# Side-chain swaps in a minibinder against a CRP/FNR family regulator

The target was a CRP/FNR family transcriptional regulator from Alphaproteobacteria.

Target sequence: MTTKLGHLAEMADGHRSPEVEFLLTQGHERHFKIGEHLITEGETTDYFYDILDGTVALARNGRDGRRQILSFMSARQFLGAASTPNYPNLATALTQVTAISYPRSALEKALATTPGFASEFRVVLTRILESAHDHVYTIGQRSAVERVASFLLYLRANQARFSPDGPREKSNHVELPMTRLDIADFLGLTIETVSRAFSSLKKSEVISFKDSHSCDILNIDRVRNLGGRDDFTDNRGSSYD

Starting binder sequence: MPSRFDVLEKRLKRFAEHAKRFLKRAERRRDDSTDDEENEQADRLRYLLEAKLEQYESALELFLRSRRR

Computed backbone of the complex, before any changes:
């Protein structure tokens, strides 16, 4: 018996049909080391992943051969929801990752036959789309320093919302499981520009670093003024509050 | 009161408009610039916005299919 309850299984509670039951029996716990791929671009979209713990980068190569990172995803988030016959993206573990894989065909059958389960899944899709909108707004409107500040608010909010044990209070201690290059690829900046933006925030005592894997926000009001009044989702009319 | 999904559908259509507008802006910035670093950042922005638009369209299609009975 697995020791961790996945988010998909929680969503299914109270909406058990034969198709949902079958879907849940097809879940297989998977483990990924740093650098391993959960999803490889171009492979058949056979699986859907429910992340239990760890951090994954969802990325693709641009036409210039450079990597673009579309999302950082963690516990209680899903991968492989694409509607295409082949994965359009690469998903790589940035930390050790535990996830449950499910057949896409079983998921689609459960969604088609179980309205309550489909309704719960639609809430998840809505949040994914809202996050994508906020990301586009940030890279389309903000300066480099503002994008980095917005990124810190994004991580702060997501680390509170997407914790293995459920939502928690936001913390000004922000984990940074990704590299400066990863951040550059996510924000549409060069690594040099990201480094300058972090240095600027550090020099003005808005943030501090104790190690390469975390950041302390010393002045949350200043970060909000630079990056938007709230995290990605609040400032653009998002409905999670 | 409109449903949460009706409100979000309206926002999602606005999202497509914003992404297209930002993509055009990035293309103009690229066309107008002679600075190598500025050009690289404009290209990164353009390609990232294209990837996000594709991600958005895929997720929107799945969302709309999930509303079907």
């Amino acid at each position: 018996m697995t020791t961790k309850l996945g988010h998909l299984a929680e969503m299914a509670d109270g909406h058990r049909s034969p198709e949902v039951e079958f879907l849940l029996t097809q879940g297989h716990e998977r483990h990924f080391k740093i650098g391993e791929h959960l999803i490889t671009e171009g492979e058949t979209t056979d699986y859907f992943y429910d992340i239990l713990d760890g951090t994954v980068a969802l990325a693709r190569n641009g036409r210039d051969g450079r990597r673009q990172i579309l999302s950082f995803m963690s516990a209680r988030q899903f991968l492989g929801a694409a509607s295409t016959p082949n994965y359009p993206n690469l998903a790589t573990a940035l930390t050790q990752v535990t996830a449950i894989s499910y057949p896409r065909s079983a998921l689609e059958k459960a969604l088609a036959t179980t309205p309550g389960f489909a309704s719960e899944f639609r809430v998840v899709l809505t949040r994914i789309l809202e996050s994508a909108h906020d990301h586009v707004y940030t890279i389309g409107q903000r300066s480099a320093v503002e994008r980095v500040a917005s990124f810190l608010l994004y991580l702060r909010a997501n680390q509170a919302r997407f914790s293995p044990d459920g939502p928690r209070e936001k913390s000004n201690h922000v984990e940074l499981p990704m590299t400066r290059l990863d951040i550059a690829d996510f924000l549409g900046l060069t690594i040099e520009t990201v480094s300058r933006a972090f240095s600027s925030l550090k020099k003005s005592e808005v943030i501090s670093f104790k190690d390469s894997h975390s950041c302390d926000i010393l002045n949350i009001d200043r970060v909000r003024n630079l990056g938007g009044r709230d995290d990605f989702t609040d400032n653009r009319g998002s409905s999670y509050d | 009161m409109p449903s949460r999904f009706d409100v979000l559908e309206k926002r999602l259509k606005r999202f497509a408009e914003h992404a297209k507008r930002f993509l055009k802006r990035a293309e103009r910035r690229r066309d107008d610039s002679t600075d190598d670093e500025e050009n690289e950042q404009a290209d990164r922005l353009r390609y990232l916005l294209e990837a996000k638009l594709e991600q958005y369209e895929s997720a929107l299609e799945l969302f709309l299919r999930s509303r079907r009975r």

All structures and binding outcomes described here are computational predictions, and none was measured in an assay.

## 1. Phe15Ile/Phe22Arg

The binder carrying Phe15Ile/Phe22Arg was predicted to bind about as tightly as the starting design, which remained the incumbent, or best design so far. Both swaps lay in the binder's first helix. Ile15 rested against target His133, as the phenylalanine had. Arg22 gave up the ring's packing on target Val136, Tyr137 and Gln141 but hydrogen-bonded to the backbone of Gly140, possibly an even trade.

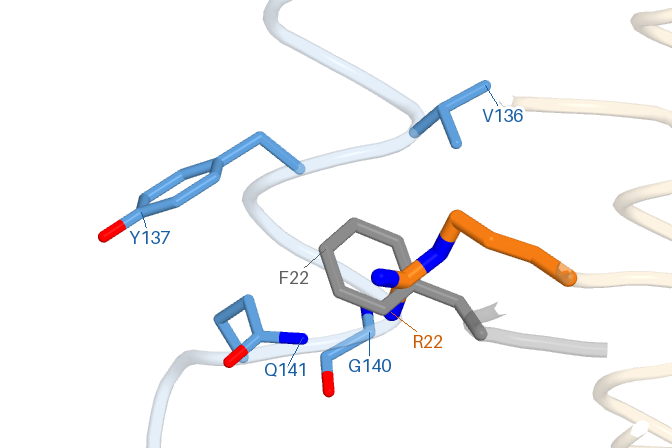
Phe22Arg beside target Val136, Tyr137, Gly140 and Gln141, with the old side chain in gray, the new one in orange and target residues in blue. Only one of the repeated predictions is pictured each time, with dashes for its possible hydrogen bonds; the description keeps to bonds found in a majority of the models.

## 2. Leu45Ile/Glu61Leu

Leu45Ile/Glu61Leu, in the second helix, left predicted binding essentially unchanged and was not kept. Leu45 had packed against target Ile139, whereas isoleucine only grazed Ile139, Arg147 and Gly188. Binder position 61 hardly reached target Ser83 with either side chain, so leucine apparently found little surface to bury.

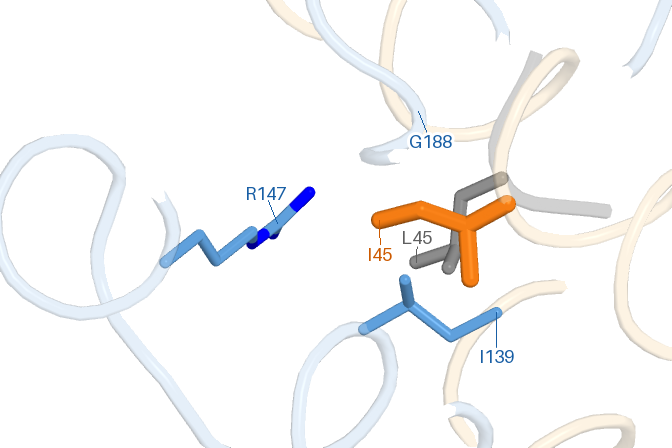
Leu45Ile with target Ile139, Arg147 and Gly188.

## 3. Glu50Asp/Glu54Tyr

With Glu50Asp/Glu54Tyr, predicted binding again matched the incumbent's, and the swaps were dropped. The two second-helix glutamates had formed salt bridges with target Arg63 and Arg60, respectively, and both links disappeared. The shorter Asp50 merely brushed Arg60, while Tyr54 lay against target Arg60 and Pro88. The ring's packing may have compensated, or these charge pairs may have contributed little.

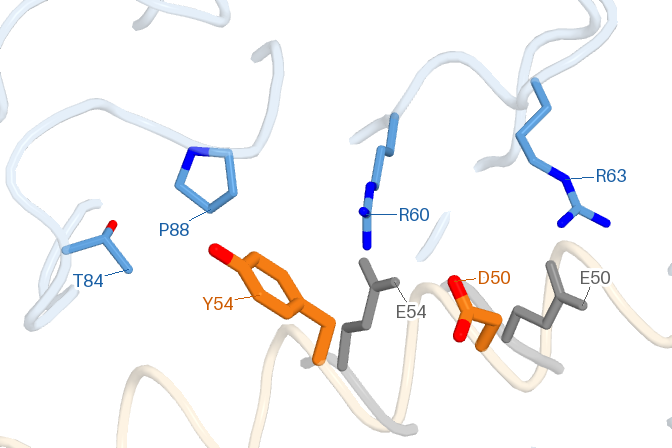
Glu54Tyr and Glu50Asp with target Arg60, Arg63, Thr84 and Pro88.

## 4. Phe15Leu/Glu37Ser

Phe15Leu/Glu37Ser made no appreciable difference to predicted binding, so the incumbent stood. Leu15 kept the contact with target His133 and also reached Leu129, suggesting that an aliphatic side chain could serve here in this pose. Binder position 37, in the second helix, had no stable contact before or after.

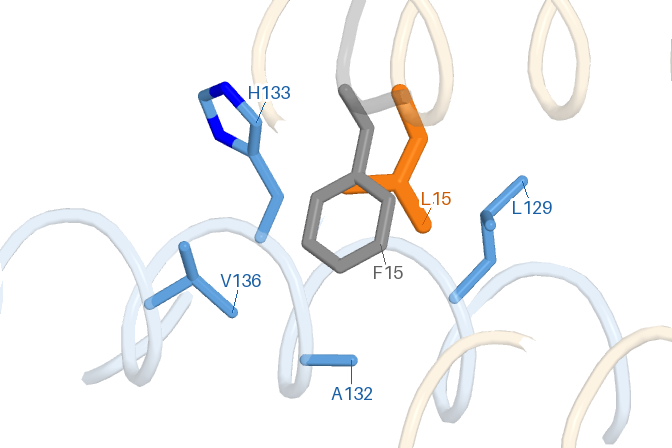
Phe15Leu with target Leu129, Ala132, His133 and Val136.

## 5. Tyr47Phe/Ser58Asn

The Tyr47Phe/Ser58Asn variant was predicted to bind no more tightly or weakly than the incumbent and was set aside. In the second helix, Phe47 still leaned on target Arg63 and Asp64, and it added packing and a main-chain hydrogen bond with Gln68. The tyrosine hydroxyl therefore seemed dispensable. Asn58 lost the serine's hydrogen bond to the backbone of target Ser83, which may have cancelled any gain.

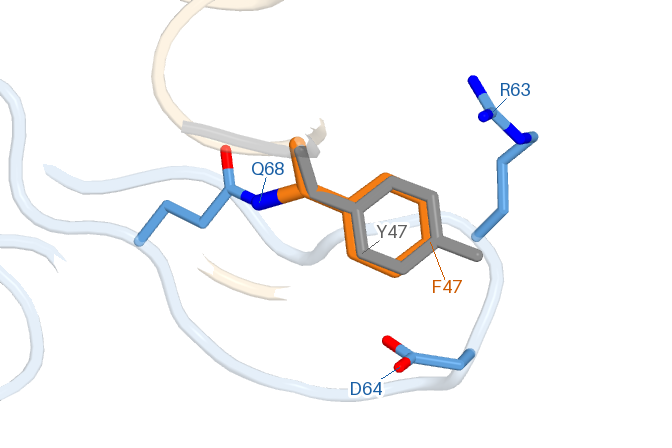
Tyr47Phe with target Arg63, Asp64 and Gln68.

## 6. Arg25His/Lys52Tyr

Arg25His/Lys52Tyr was predicted to bind more weakly and was rejected. Arg25, in the first helix, had hydrogen-bonded to target Gln141 and the Gly140 backbone. Lys52, in the second, had run along target Leu70, Ala132, His135 and Val136, bonding to His135 and the Leu70 backbone. No reliable pose emerged for the variant. Rigid rings may be poor substitutes for these long, flexible hydrogen-bond donors, but the loss could not be assigned to either swap.

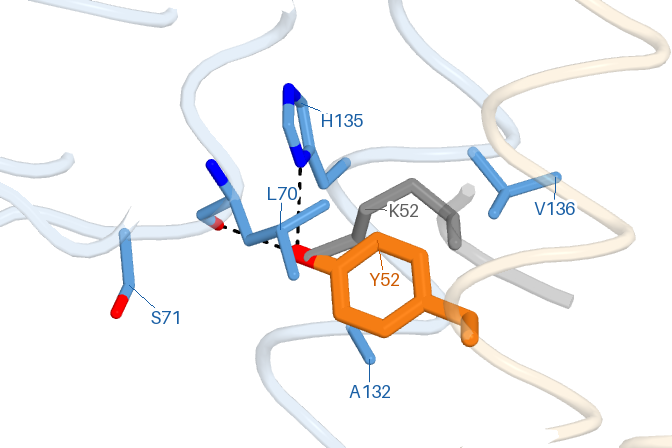
Lys52Tyr with target Leu70, Ser71, Ala132, His135 and Val136.

## 7. Arg4Asp/Arg44Tyr

Arg4Asp/Arg44Tyr was predicted to bind more tightly and became the incumbent. Both binder arginines had sat near like charges: Arg4, at the start of the first helix, near target Arg127, and Arg44, in the second, near target Arg66. Asp4 instead formed a salt bridge with target Arg122. Tyr44 surrendered the arginine's salt bridge to target Asp185 but hydrogen-bonded to that residue's backbone. It also packed against target Gln68, Ile139 and Gly188, and bonded to Gln68 through its own main chain.

The pose shifted, and binder Gln41 gained hydrogen bonds to target Arg147 and the Gly188 backbone. Relief of charge repulsion plausibly helped, although the two swaps and the shift could not be separated.

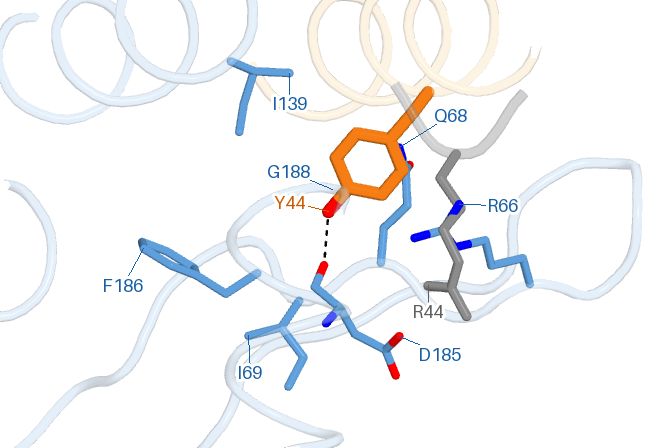
Arg44Tyr with target Arg66, Gln68, Ile139, Asp185 and Gly188.

## 8. Arg14Phe/Glu61Arg

Predicted binding held level after Arg14Phe/Glu61Arg, and neither swap was retained. Binder position 14, in the first helix, exchanged a glancing contact with target Asp241 for an equally faint one with His133. Arg61 only skimmed target Ser83, against which the glutamate had packed in the shifted pose. Both positions appeared peripheral.

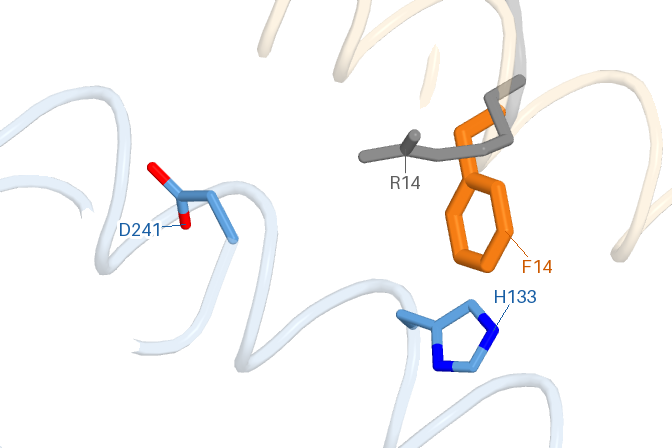
Arg14Phe with target His133 and Asp241.

## 9. Phe22Tyr/Ala51Asn

The design with Phe22Tyr/Ala51Asn was predicted to bind more tightly, and it replaced the incumbent. Tyr22 preserved the ring's packing on target Val136, Tyr137 and Gln141, left Tyr240, and gained packing and a hydrogen bond with His133. In the second helix, Asn51 stayed against target Arg60 and Leu70 while forming hydrogen bonds to Arg60 and Gln68, which alanine's methyl group could not do. Each swap thus added polar bonding while keeping most of the existing fit, and either or both may have produced the gain.

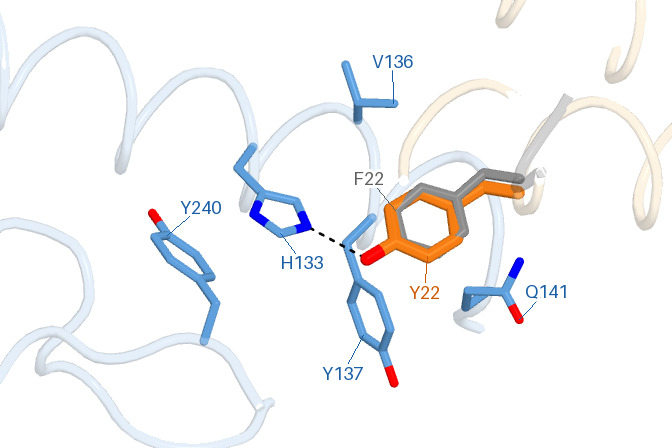
Phe22Tyr with target His133, Val136, Tyr137, Gln141 and Tyr240.

## 10. Ala59Ile/Ser66Ala

Ala59Ile/Ser66Ala, toward the end of the second helix, was predicted to bind more tightly and was carried forward. Ile59 lightly touched target Ala81 and Leu125, as alanine had, and extended to Ile128. Ala66 packed on target Leu111 and Ala112, just like the serine. These small differences did not clearly explain the result. Less polar side chains may have suited the hydrophobic surroundings, and alanine generally favors a helix more than serine does.

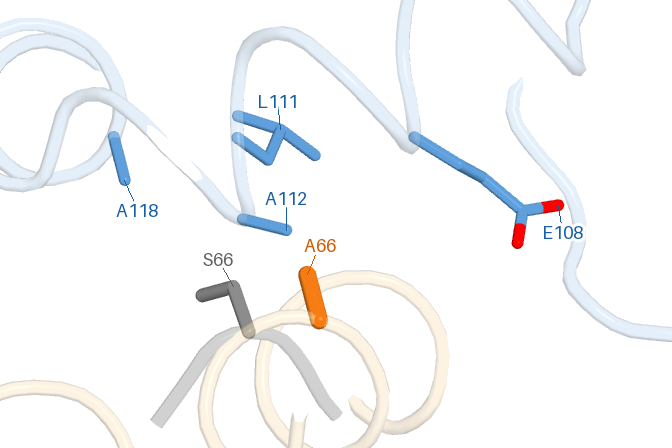
Ser66Ala with target Glu108, Leu111, Ala112 and Ala118.

## 11. Arg11Ala/Leu48Phe

Arg11Ala/Leu48Phe was predicted to bind far more weakly and was discarded. Shortening Arg11, in the first helix, removed its salt bridge to target Glu130. Phe48, in the middle of the second helix, retained the leucine's packing on target His135, Val136 and Ile139 and added Leu70. However, binder Lys52 lost its hydrogen bond to target His135. The ring may have disturbed its neighbors, though the missing salt bridge could also have mattered.

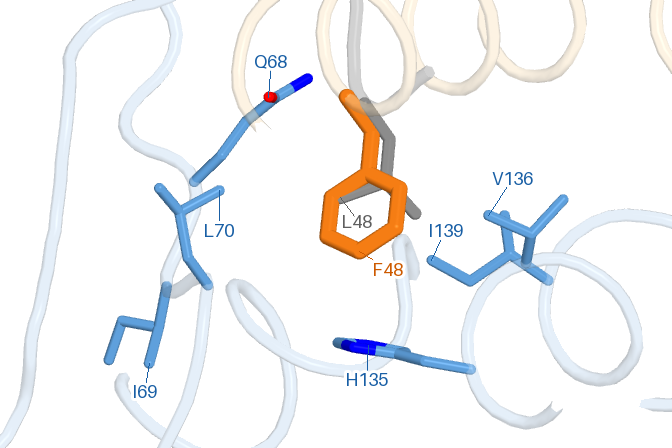
Leu48Phe with target Gln68, Leu70, His135, Val136 and Ile139.

## 12. Leu48Phe/Leu49His

Leu48Phe/Leu49His was predicted to bind much more weakly, leaving the incumbent in place. The variant could not be positioned on the target with confidence, so its contacts were unknown. Leu49 had only grazed target Val136. Adjacent rings, one of them polar, might have crowded this largely hydrophobic patch or upset the binder's own packing.

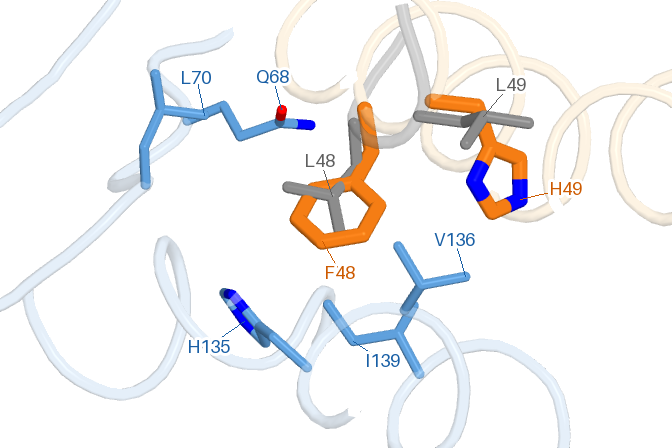
Leu48Phe and Leu49His with target Gln68, Leu70, His135, Val136 and Ile139.

## 13. Gln41Glu/Leu48Phe

For Gln41Glu/Leu48Phe, the prediction was far weaker binding, and the pair was rejected. Gln41, early in the second helix, had hydrogen-bonded to target Arg147 and the Gly188 backbone. Glu41 held no lasting contact, despite a charge complementary to arginine. Phe48 packed on target Gln68, Leu70, His135 and Ile139 but lost Val136 and the main-chain bond to Gln68. Large predicted losses with three different partners made Leu48Phe the likely common cause, although it was never tested alone.

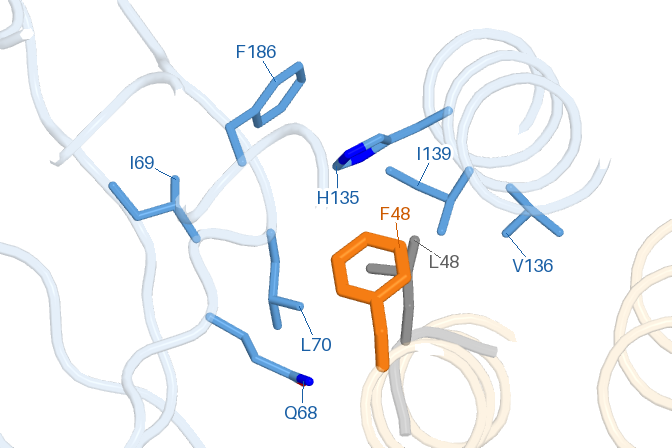
Leu48Phe with target Gln68, Leu70, His135, Val136, Ile139 and Phe186.

## 14. Lys52Asn/Phe63Met

The second-helix pair Lys52Asn/Phe63Met was predicted to bind far more weakly and was not adopted. Asn52 still touched target Ala132 but lost the bonds to His135 and the Leu70 backbone, probably because it was too short. Binder Phe63 had nestled against target Leu111, Phe121 and Leu125; methionine kept only Phe121 of these and met Arg122. Either change could have been costly, though step 6 also suggested that binder Lys52 was hard to replace.

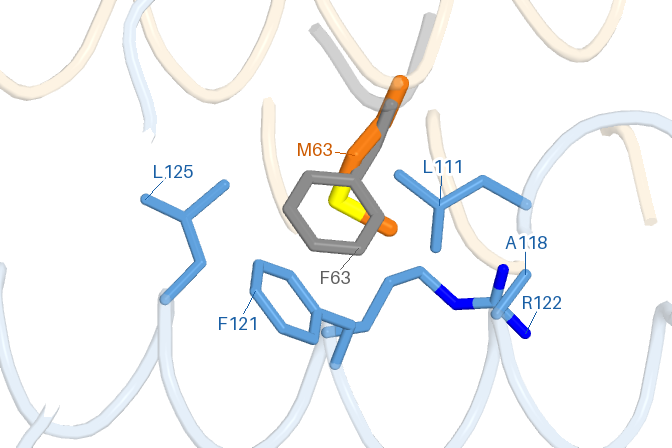
Phe63Met with target Leu111, Ala118, Phe121, Arg122 and Leu125.

## 15. Asp4Trp/Phe15Asn

A binder bearing Asp4Trp/Phe15Asn was predicted to bind much more weakly, and the incumbent was retained. Trp4 spread over target Ala118, Ser119, Arg122 and Leu125 but forfeited the salt bridge to Arg122, while binder Phe5 lost its hold on Ala118 and Leu125. Phe15 had by now covered target Leu129, Ala132, His133 and Val136, of which the small, polar Asn15 reached only His133. The tryptophan's new packing seemingly could not offset these losses.

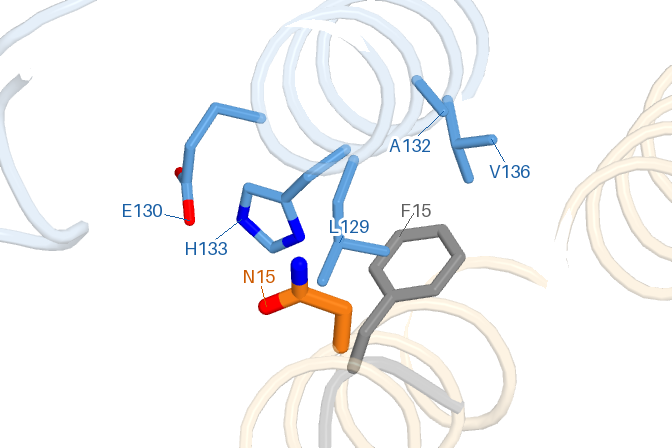
Phe15Asn with target Leu129, Glu130, Ala132, His133 and Val136.

## 16. Asp4Glu/Tyr56His

Asp4Glu/Tyr56His was predicted to bind more weakly and was dropped. Glu4 kept the negative charge, yet hydrogen-bonded to target Ser119 instead of forming the salt bridge with Arg122. Tyr56, in the second helix, had packed on target Leu125, Ile128 and Leu129 and bonded to the Leu125 backbone. The shorter His56 bonded to the Ile128 backbone and no longer touched Leu125. Side-chain length may therefore have mattered at either site.

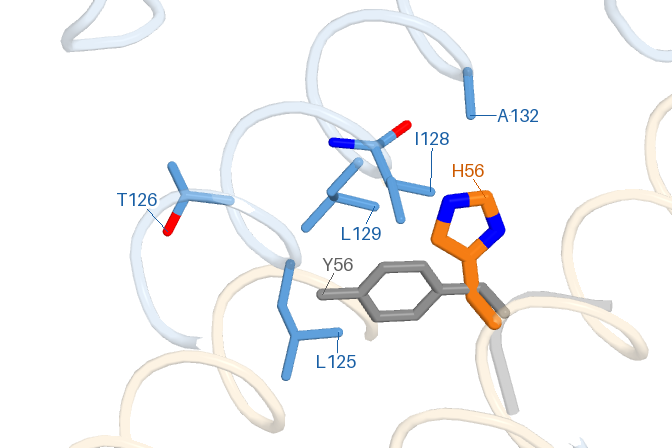
Tyr56His with target Leu125, Thr126, Ile128, Leu129 and Ala132.

## 17. Leu48Tyr/Tyr56Ile

Weaker binding was predicted for Leu48Tyr/Tyr56Ile, so the incumbent stayed. Tyr48 kept the leucine's contacts and added packing on target Gln68 and Leu70, but binder Tyr22 lost its hydrogen bond to target His133. Ile56 remained against target Ile128 and Leu129 while losing both packing and hydrogen bonding with Leu125. The result fitted earlier hints that a ring was unwelcome at binder position 48 and that Tyr56 was useful for its reach, without distinguishing between them.

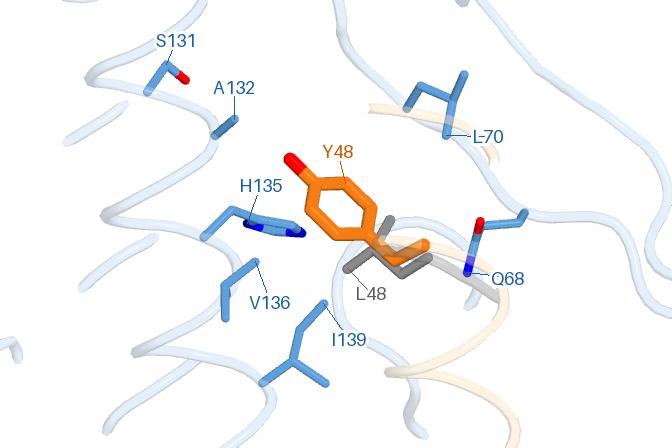
Leu48Tyr with target Gln68, Leu70, His135, Val136 and Ile139.

## 18. Phe5Trp/Phe15Ile

Phe5Trp/Phe15Ile was predicted to bind more weakly and was not kept. Trp5, in the first helix, maintained packing on target Ala118 and Leu125 and added Arg122. Ile15 held target Leu129 and His133 but lost Ala132 and Val136. The same isoleucine had been tolerated in step 1, before the pose shifted and when Phe15 packed only on His133. The phenylalanine may since have become more important, or the bulkier Trp5 may have been responsible.

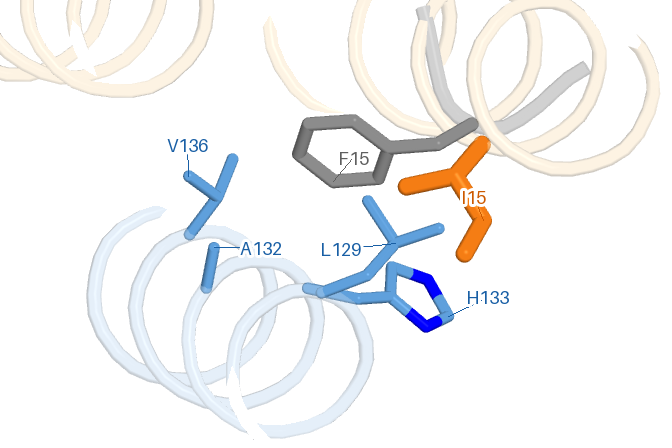
Phe15Ile with target Leu129, Ala132, His133 and Val136.

## The resulting design

The best design was the incumbent from step 10, carrying Arg4Asp/Phe22Tyr/Arg44Tyr/Ala51Asn/Ala59Ile/Ser66Ala. It was predicted to bind far more tightly than the starting design, with a confidently modelled interface.

Final binder sequence: MPSDFDVLEKRLKRFAEHAKRYLKRAERRRDDSTDDEENEQADYLRYLLENKLEQYESILELFLRARRR

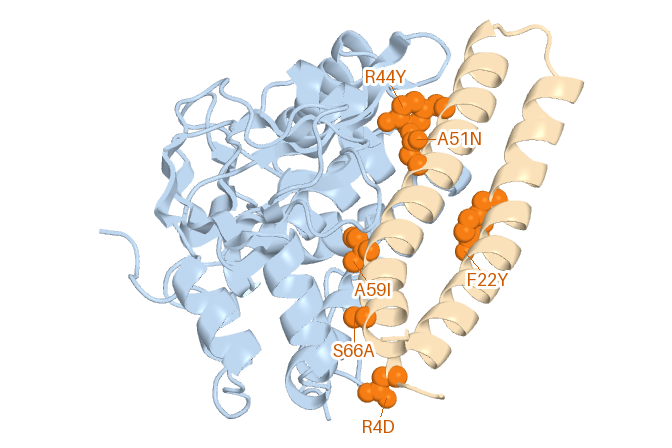
The whole final complex, with the target in pale blue, the binder in pale orange and side chains that differ from the start as orange spheres.

## What the predictions favor

Because swaps came in pairs, preferences at single positions remain inferences. The predictions favored hydrophobic coverage of the target's helical surface from Leu111 to Ile139. Binder Phe63 met target Leu111, Phe121 and Leu125; binder Tyr56 spanned Leu125, Ile128 and Leu129; and binder Phe15 covered Leu129, Ala132, His133 and Val136. Against target His135, Val136 and Ile139, binder position 48 did best with leucine. Nonpolar Ile59 and Ala66 were favored together near the end of the binder's second helix.

Around this packing, the predictions favored polar groups of the right reach. These were binder Lys52 for target His135 and the Leu70 backbone, binder Tyr22 for His133, binder Asn51 for Arg60 and Gln68, and binder Tyr44 for the Asp185 backbone. The best design also paired binder Gln41 with target Arg147, binder Asp4 with target Arg122, and binder Arg11 with target Glu130. Binder positions 14, 37 and 61 appeared permissive.

The predictions argued against binder arginines at positions 4 and 44, beside the target's own positive charges, and against aromatic rings at 48. They also disfavored replacing Lys52 or, in the final pose, shrinking the rings at 15, 56 and 63. Bulk that merely touched more of the target was no guarantee of tighter predicted binding, whereas hydrogen bonds added to an existing fit accompanied a gain.